# Mutating a nanobody against PqqD

The target is the pyrroloquinoline quinone biosynthesis peptide chaperone PqqD, from Pseudomonadota.

Target sequence: MTSPTLPTPEHRYVINPLFLFRWEASQNAHVLLYPEGVVKLNASAASILKLCNGTYNVTQMVDHLSERYDGSPRELIGQSLIKFLEAADAKGWINAVA

Starting nanobody, numbered sequentially along the chain: QVQLVQSGGGLVQAGGSLRLSCAASVRVSSIIAIGWYRQAPGKQRELVADINIFGAINYADSGKGRFTISRDNAKNTVYLQMNRLKPEDTAVYYCHAQLGWTVDDGAWGQGTQVTVSS

In silico complex, binder last:
């Protein structure tokens, strides 16, 4: 057990290299492809995963999502982002990086 | 488990209005998005409107400009106000909640018949 398992403002994330993230027209959805199957993502998950490329820390992800969803309170966007990052990390979809 | 309880359907004359309600149970942290679908006889179920986890609203073209979705976050209740109803709006309307991050992680309400007579 370690303290770094929770998202912090400075964390950056990448999609776990075991997955290929792409739009799949036959599924009408973004997907994570892996050797034993496929994860069919909803639109909100896909929006966040597009930012999980090692470029942005959590604070910067909130900035980008706030611009995209400019009618939404920044607090709601941040809470929603943290909820996603915790779940995706637990499922092994993403990894925290330095 | 999340339960979705719908109310507000019925029979209305063309040009009339109805307001649908959908109340979710107390699993607030499990609800990623919530909204409305409809299914007319012999047709596939189609999106009408939803509100995602970021609070963004999406409307299908069929009701755009006539239908308004709203959400009371404290009650986990979503409403669909349907104005200027047309006979082609006749369908069973279903509330749907996304409980997770994949497209299949959802729950459906029991359905409410909306019938618009000419």
């Amino acid at each position: 057990m370690t303290s770094p398992t929770l998202p912090t403002p400075e964390h950056r994330y990448v999609i776990n290299p075991l997955f290929l993230f792409r739009w799949e027209a036959s599924q009408n959805a973004h997907v994570l492809l892996y050797p034993e199957g496929v994860v069919k993502l909803n639109a909100s998950a896909a929006s966040i995963l597009k930012l999980c490329n090692g470029t942005y820390n959590v604070t910067q992800m909130v900035d980008h999502l706030s611009e995209r969803y400019d009618g939404s309170p920044r607090e709601l966007i941040g809470q929603s982002l943290i909820k996603f990052l915790e779940a995706a990390d637990a499922k092994g979809w993403i990894n925290a990086v330095a | 488990q999340v339960q979705l309880v719908q109310s507000g359907g019925g029979l209305v004359q063309a040009g009339g209005s109805l307001r649908l309600s959908c109340a979710a149970s107390v699993r607030v942290s499990s609800i990623i998005a919530i909204g409305w679908y409809r299914q007319a006889p012999g047709k596939q179920r189609e999106l009408v409107a939803d509100i995602n986890i970021f609070g963004a609203i999406n409307y299908a073209d069929s009701g755009k400009g006539r239908f308004t979705i709203s959400r009371d976050n404290a009650k986990n209740t979503v409403y669909l106000q349907m104005n200027r109803l047309k006979p082609e709006d006749t369908a069973v309307y279903y509330c749907h909640a996304q409980l997770g991050w994949t497209v299949d992680d959802g729950a459906w309400g029991q359905g409410t018949q909306v019938t618009v007579s000419s």

All structures and binding changes here come from a computational model that assesses predicted interfaces, and none is measured.

## Trial 1: Ile32→Tyr and Ile53→Asp

With Ile32→Tyr in CDR1 and Ile53→Asp in CDR2, computed binding goes down. Asp53 keeps the backbone hydrogen bond to PqqD's Ser80 and adds a hydrogen bond to its Ser44, but loses isoleucine's packing against Ser80. Tyr32 finds no stable contact. Partly burying a charge may be costly, though the two mutations cannot be separated. The starting design remains the parent.

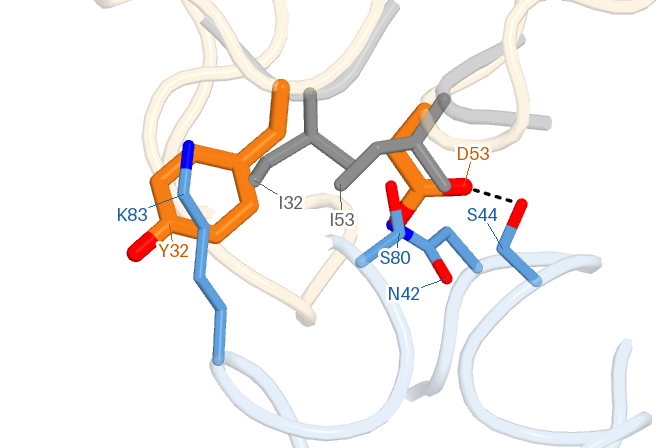
Ile32→Tyr and Ile53→Asp, with old side chains gray, new ones orange, and target Asn42, Ser44, Ser80 and Lys83 blue. The close-ups each come from a single predicted structure, whose polar contacts are dashed; the text goes by what most predictions agree on, which may be fewer bonds.

## Trial 2: Val28→Leu

Val28→Leu in CDR1 leaves the modelled interface essentially unchanged. Neither side chain makes lasting contact with PqqD, so the extra carbon has little to act on. The parent keeps valine.

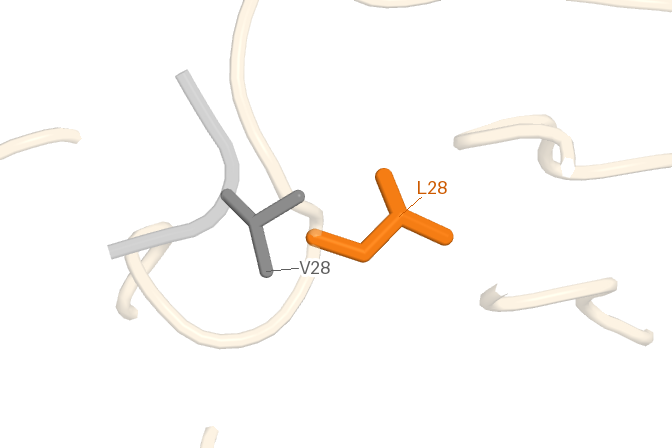
Val28→Leu, with no target residue near enough to draw.

## Trial 3: Gly100→Leu

After Gly100→Leu in CDR3, the modelled interface deteriorates sharply, and the nanobody can no longer be placed reliably. Gly100 hydrogen-bonds through its backbone to target Asn42. Leucine may not fit there, or may disfavor a backbone conformation that glycine allows. Glycine stays.

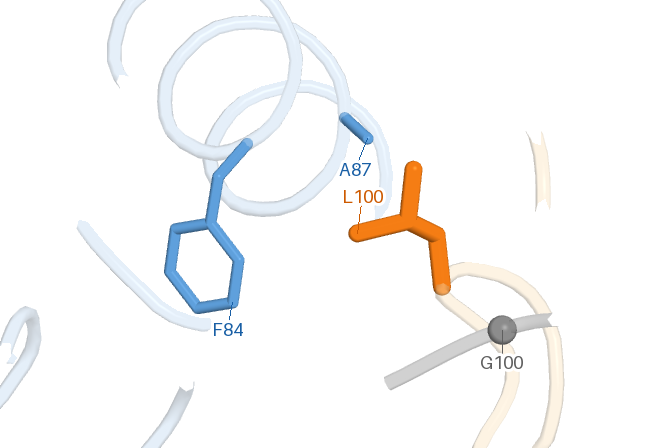
Gly100→Leu beside target Phe84 and Ala87.

## Trial 4: Phe54→Ile and Trp101→Tyr

Combining Phe54→Ile in CDR2 with Trp101→Tyr in CDR3 sends computed binding far down, with no trustworthy docked structure. In the parent, Phe54 sits among PqqD's Ser44, Ile48, Leu65, Tyr69, Ile77 and Ser80, while Trp101 lies against its Ala45, Lys83, Phe84 and Trp93. Both replacements are smaller, and either could leave a largely hydrophobic site underfilled. Neither is kept.

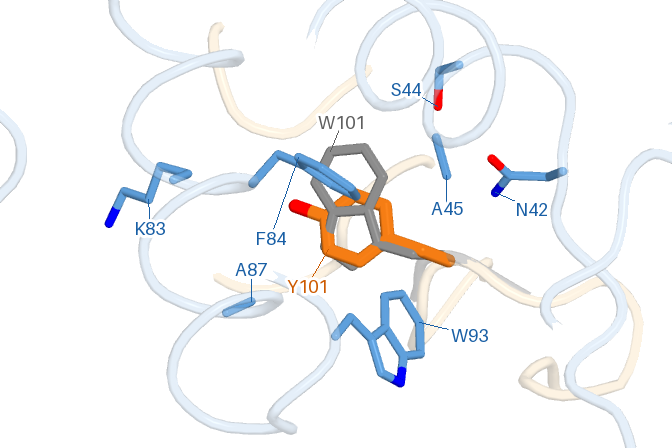
Trp101→Tyr among target residues including Ala45, Lys83, Phe84 and Trp93.

## Trial 5: Phe54→Leu

Phe54→Leu alone makes the modelled interface deteriorate severely. The binding geometry becomes too uncertain to read contacts from. Leucine is still hydrophobic, which suggests that the site also needs the size or flat shape of the ring. The parent is unchanged.

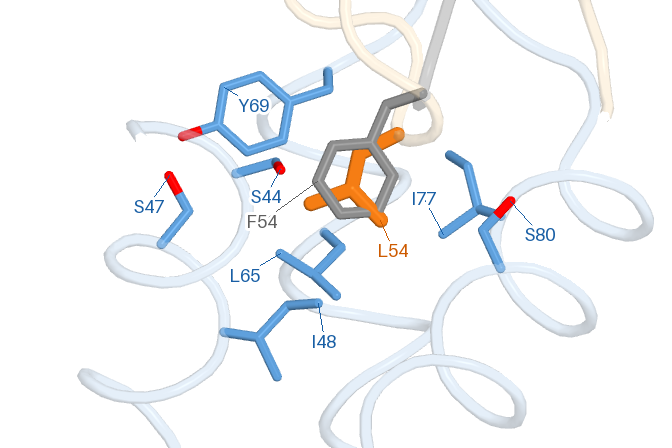
Phe54→Leu among target residues including Ile48, Leu65, Tyr69 and Ile77.

## Trial 6: Thr102→Glu

Computed binding goes up with Thr102→Glu in CDR3. Threonine rests against target Trp93, and glutamate holds that contact while also reaching Val39 on a target strand. Its two methylenes probably provide the extra packing, and PqqD's nearby Lys91 may suit the negative charge. This design becomes the parent.

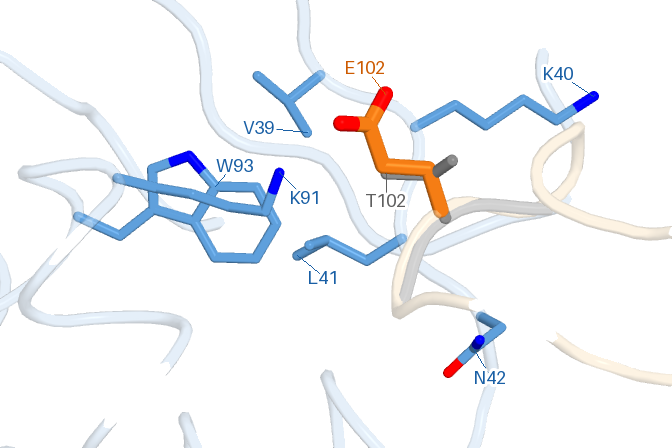
Thr102→Glu near target Val39, Lys91 and Trp93.

## Trial 7: Val103→Tyr

The modelled interface deteriorates with Val103→Tyr in CDR3. Both residues pair backbone to backbone with target Lys40 and pack against it, but tyrosine loses valine's contact with target Asn42. The ring gains no new partner, and a compact, β-branched residue may better suit this strand-like pairing. Valine is retained.

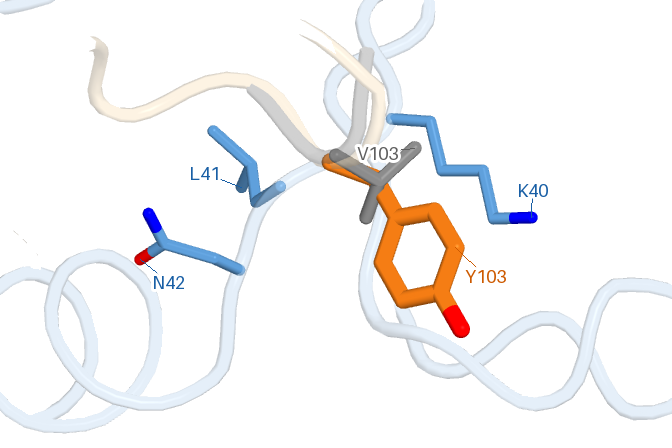
Val103→Tyr beside target Lys40, Leu41 and Asn42.

## Trial 8: Ile32→Tyr and Gln98→Glu

When Ile32→Tyr is paired with Gln98→Glu in CDR3, the modelled interface improves. Tyr32 now lies against target Lys83, and Glu98 packs against target Asn42, which glutamine only grazed in the parent. The nanobody's Ala56 gains a backbone hydrogen bond to PqqD's Ser72 and its Trp101 reaches PqqD's Ile48, while its Val103 lets go of Asn42. An aromatic ring is a good partner for lysine's aliphatic stem, but neither mutation can be credited alone. Both are carried forward.

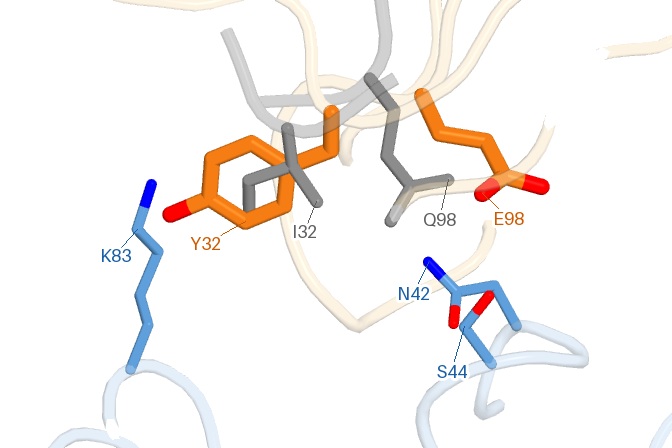
Ile32→Tyr and Gln98→Glu near target Asn42, Ser44 and Lys83.

## Trial 9: Val103→Pro

Val103→Pro drives computed binding steeply down. Proline touches more of PqqD, at Lys40, Leu41 and Asn42, but the backbone hydrogen bond to Lys40 disappears. That is the likely cause, since proline has no amide hydrogen to donate. Other losses include the parent's salt bridge from Glu102 to target Lys91. The mutation is dropped.

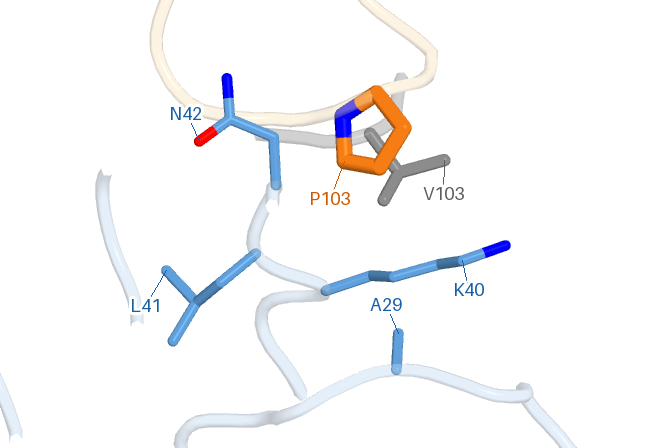
Val103→Pro with target Ala29, Lys40, Leu41 and Asn42.

## Trial 10: Glu98→His

With Glu98→His, the modelled interface deteriorates markedly. Histidine only brushes target Asn42. The nanobody's Trp101 gains a hydrogen bond to that asparagine but loses target Ile48, and the salt bridge to target Lys91 goes too. A rigid ring may sit less well here than a flexible glutamate or glutamine. Glu98 stays.

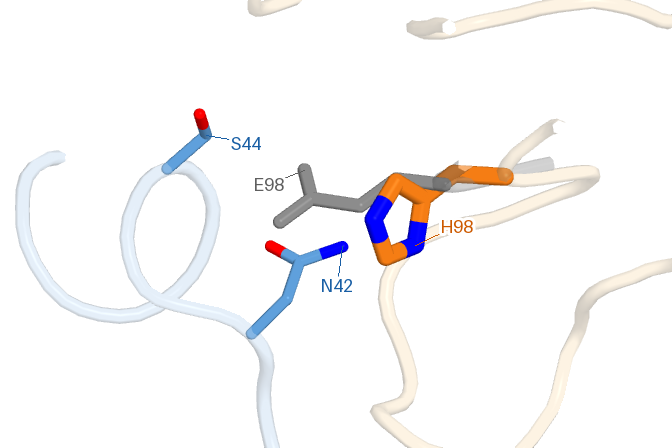
Glu98→His beside target Asn42 and Ser44.

## Trial 11: Gly106→Glu

Gly106→Glu in CDR3 makes computed binding go up. The contacts do not explain it: neither residue touches PqqD consistently, and Glu102 even loses its salt bridge to target Lys91. Replacing glycine might steady the loop, but that is conjecture. This design is the new parent.

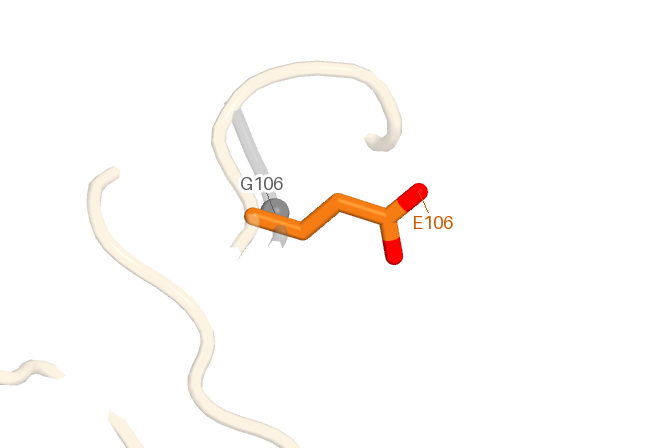
Gly106→Glu, with no target residue within drawing range.

## Trial 12: Phe54→Leu

On this parent, Phe54→Leu brings computed binding a long way down. Leucine keeps the backbone hydrogen bond to PqqD's Ser72 and packs against its Tyr69 and Ser80, but loses Ser44, Ile48, Leu65 and Ile77. It apparently cannot fill the hydrophobic pocket between the target's helices. Phenylalanine is kept.

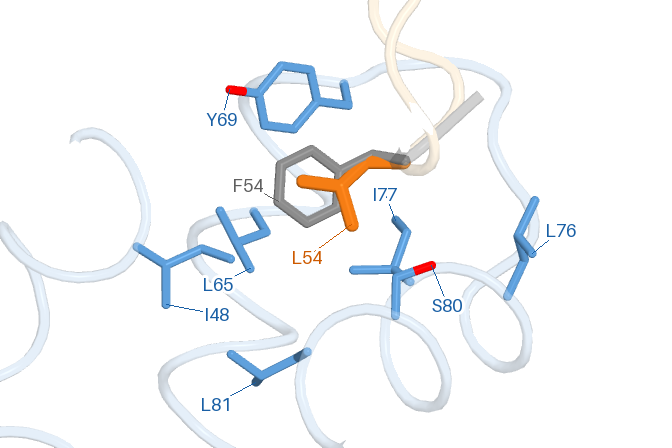
Phe54→Leu with target residues including Ile48, Leu65, Tyr69, Ile77 and Ser80.

## Trial 13: Asn58→Thr

Computed binding holds about level after Asn58→Thr in CDR2. One small polar residue replaces another, and neither engages PqqD in a lasting way. The parent keeps asparagine.

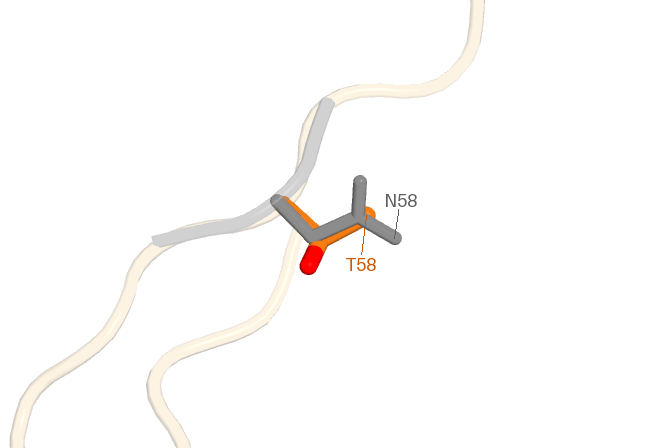
Asn58→Thr, with no target residue close enough to show.

## Trial 14: Asn52→Phe and Val103→Trp

Asn52→Phe in CDR2 together with Val103→Trp makes the modelled interface deteriorate drastically, leaving no dependable placement. In the parent, Asn52 skims target Ser44 and Tyr69, and Val103 pairs with target Lys40. Either large ring could crowd the interface, and their effects cannot be told apart. Both are discarded.

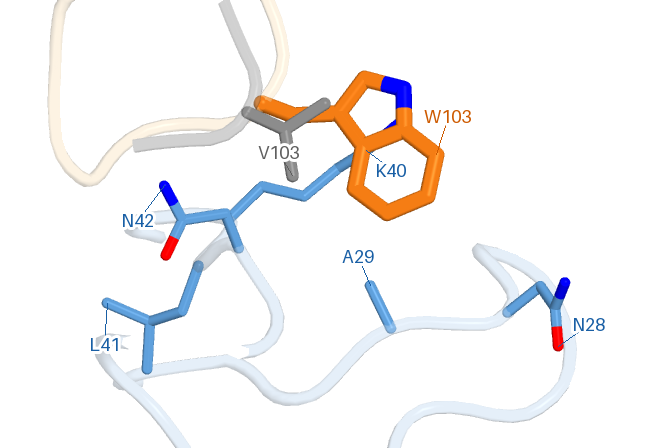
Val103→Trp near target Asn28, Ala29, Lys40, Leu41 and Asn42.

## Trial 15: Trp101→Leu

Computed binding goes down sharply with Trp101→Leu. Leucine preserves the backbone pairing with PqqD's Asn42 and the packing against its Ala45, Phe84 and Trp93, but trades Ser44, Ile48 and Lys83 for Ala87 and Ala88. Another hydrogen bond to Asn42 and the return of the salt bridge to target Lys91 do not compensate. The broad indole probably spans this site as leucine cannot, and it stays.

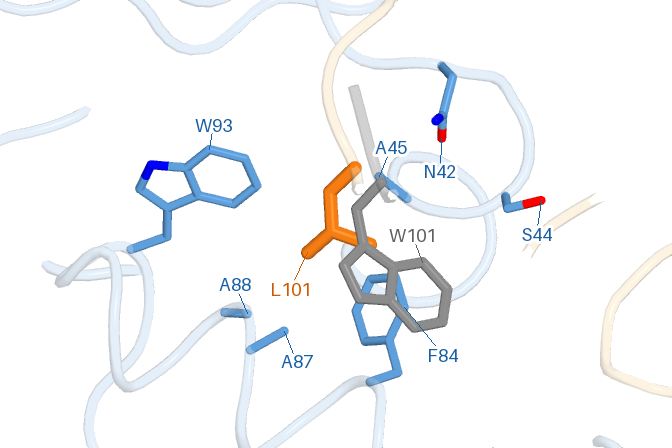
Trp101→Leu among target residues including Ala45, Phe84, Ala87, Ala88 and Trp93.

## Trial 16: Trp101→Tyr and Glu102→Trp

The modelled interface deteriorates greatly under Trp101→Tyr plus Glu102→Trp, and the nanobody's position becomes uncertain. Tyrosine offers less surface to the site around target Phe84, while tryptophan adds bulk where glutamate lay against target Val39 and Trp93. Either could be responsible. The parent stands.

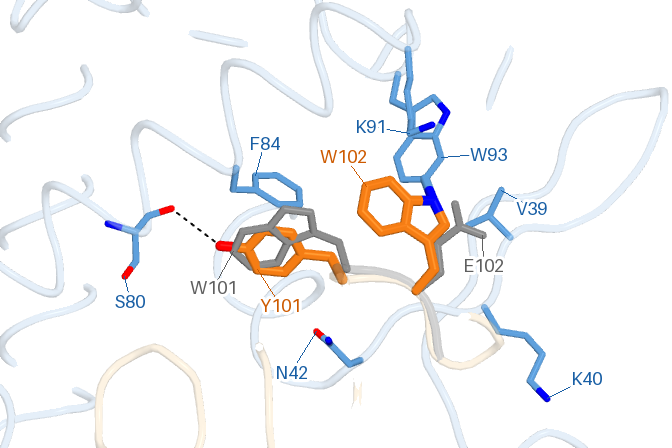
Trp101→Tyr and Glu102→Trp near target Val39, Phe84, Lys91 and Trp93.

## Trial 17: Glu102→Asp

Glu102→Asp takes computed binding far down. Aspartate still touches target Val39 but loses Trp93, and the nanobody's neighboring Trp101 loses target Ile48 and Lys83. The charge is the same, so the missing methylene seems to matter, perhaps because it keeps the carboxylate clear of the hydrophobic surface. Glutamate remains.

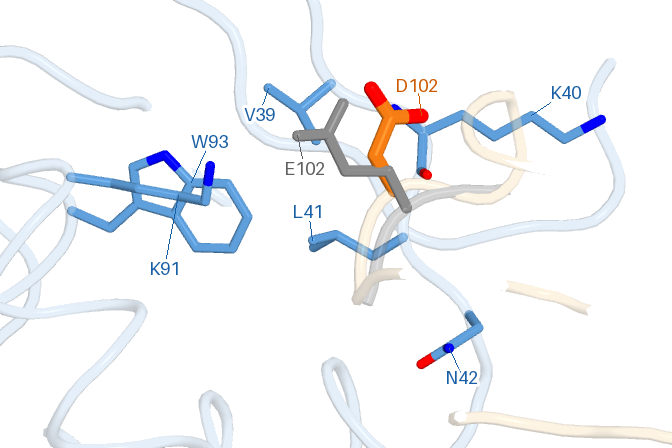
Glu102→Asp beside target Val39, Lys91 and Trp93.

## Trial 18: Val28→Ile

Val28→Ile makes no appreciable difference to computed binding. Like valine and leucine, isoleucine forms no persistent contact with PqqD from this position. The parent is kept.

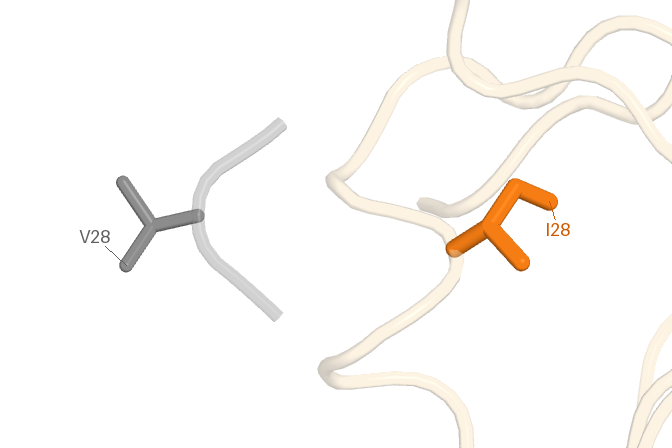
Val28→Ile, with the old binder overlaid on the new pose and no target residue close enough to draw.

## The resulting design

The best design is the one from trial 11, carrying Ile32→Tyr, Gln98→Glu, Thr102→Glu and Gly106→Glu. Its modelled interface is confidently predicted and greatly improved over the start.

Final sequence: QVQLVQSGGGLVQAGGSLRLSCAASVRVSSIYAIGWYRQAPGKQRELVADINIFGAINYADSGKGRFTISRDNAKNTVYLQMNRLKPEDTAVYYCHAELGWEVDDEAWGQGTQVTVSS

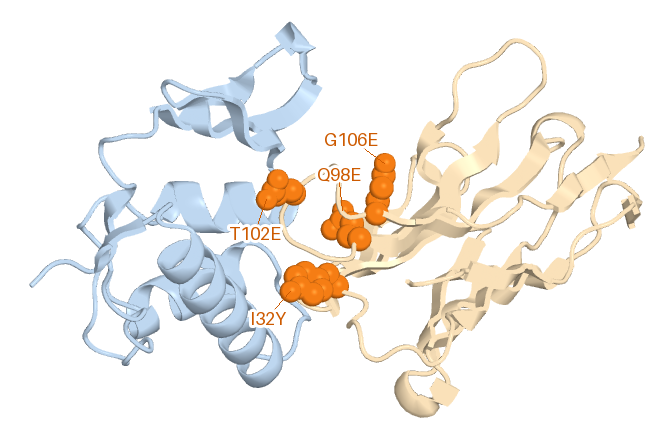
The whole final complex, with PqqD pale blue, the nanobody pale orange and the mutated side chains as orange spheres.

## What PqqD wants from a binder

The predictions favor two large aromatic anchors on the nanobody. Phe54 fills the pocket lined by PqqD's Ile48, Leu65, Tyr69 and Ile77, and Trp101 spans the surface from its Ala45 and Ile48 to Phe84 and Trp93. Leucine replaces neither.

They also favor a CDR3 backbone that lies close along the target, with Gly100 and Trp101 hydrogen-bonded to PqqD's Asn42 and Val103 to its Lys40. Nanobody position 102 does best with glutamate, long enough to pack against both Val39 and Trp93 of the target, while its salt bridge appears dispensable. Tyr32 against target Lys83 and Glu98 against target Asn42 are favored as a pair, and Glu106 helps without any evident contact.

On the nanobody, the predictions argue against shrinking either anchor, or placing leucine at 100, histidine at 98, aspartate at 102, or proline or tyrosine at 103. The conservative changes tried at 28 and 58 make little difference.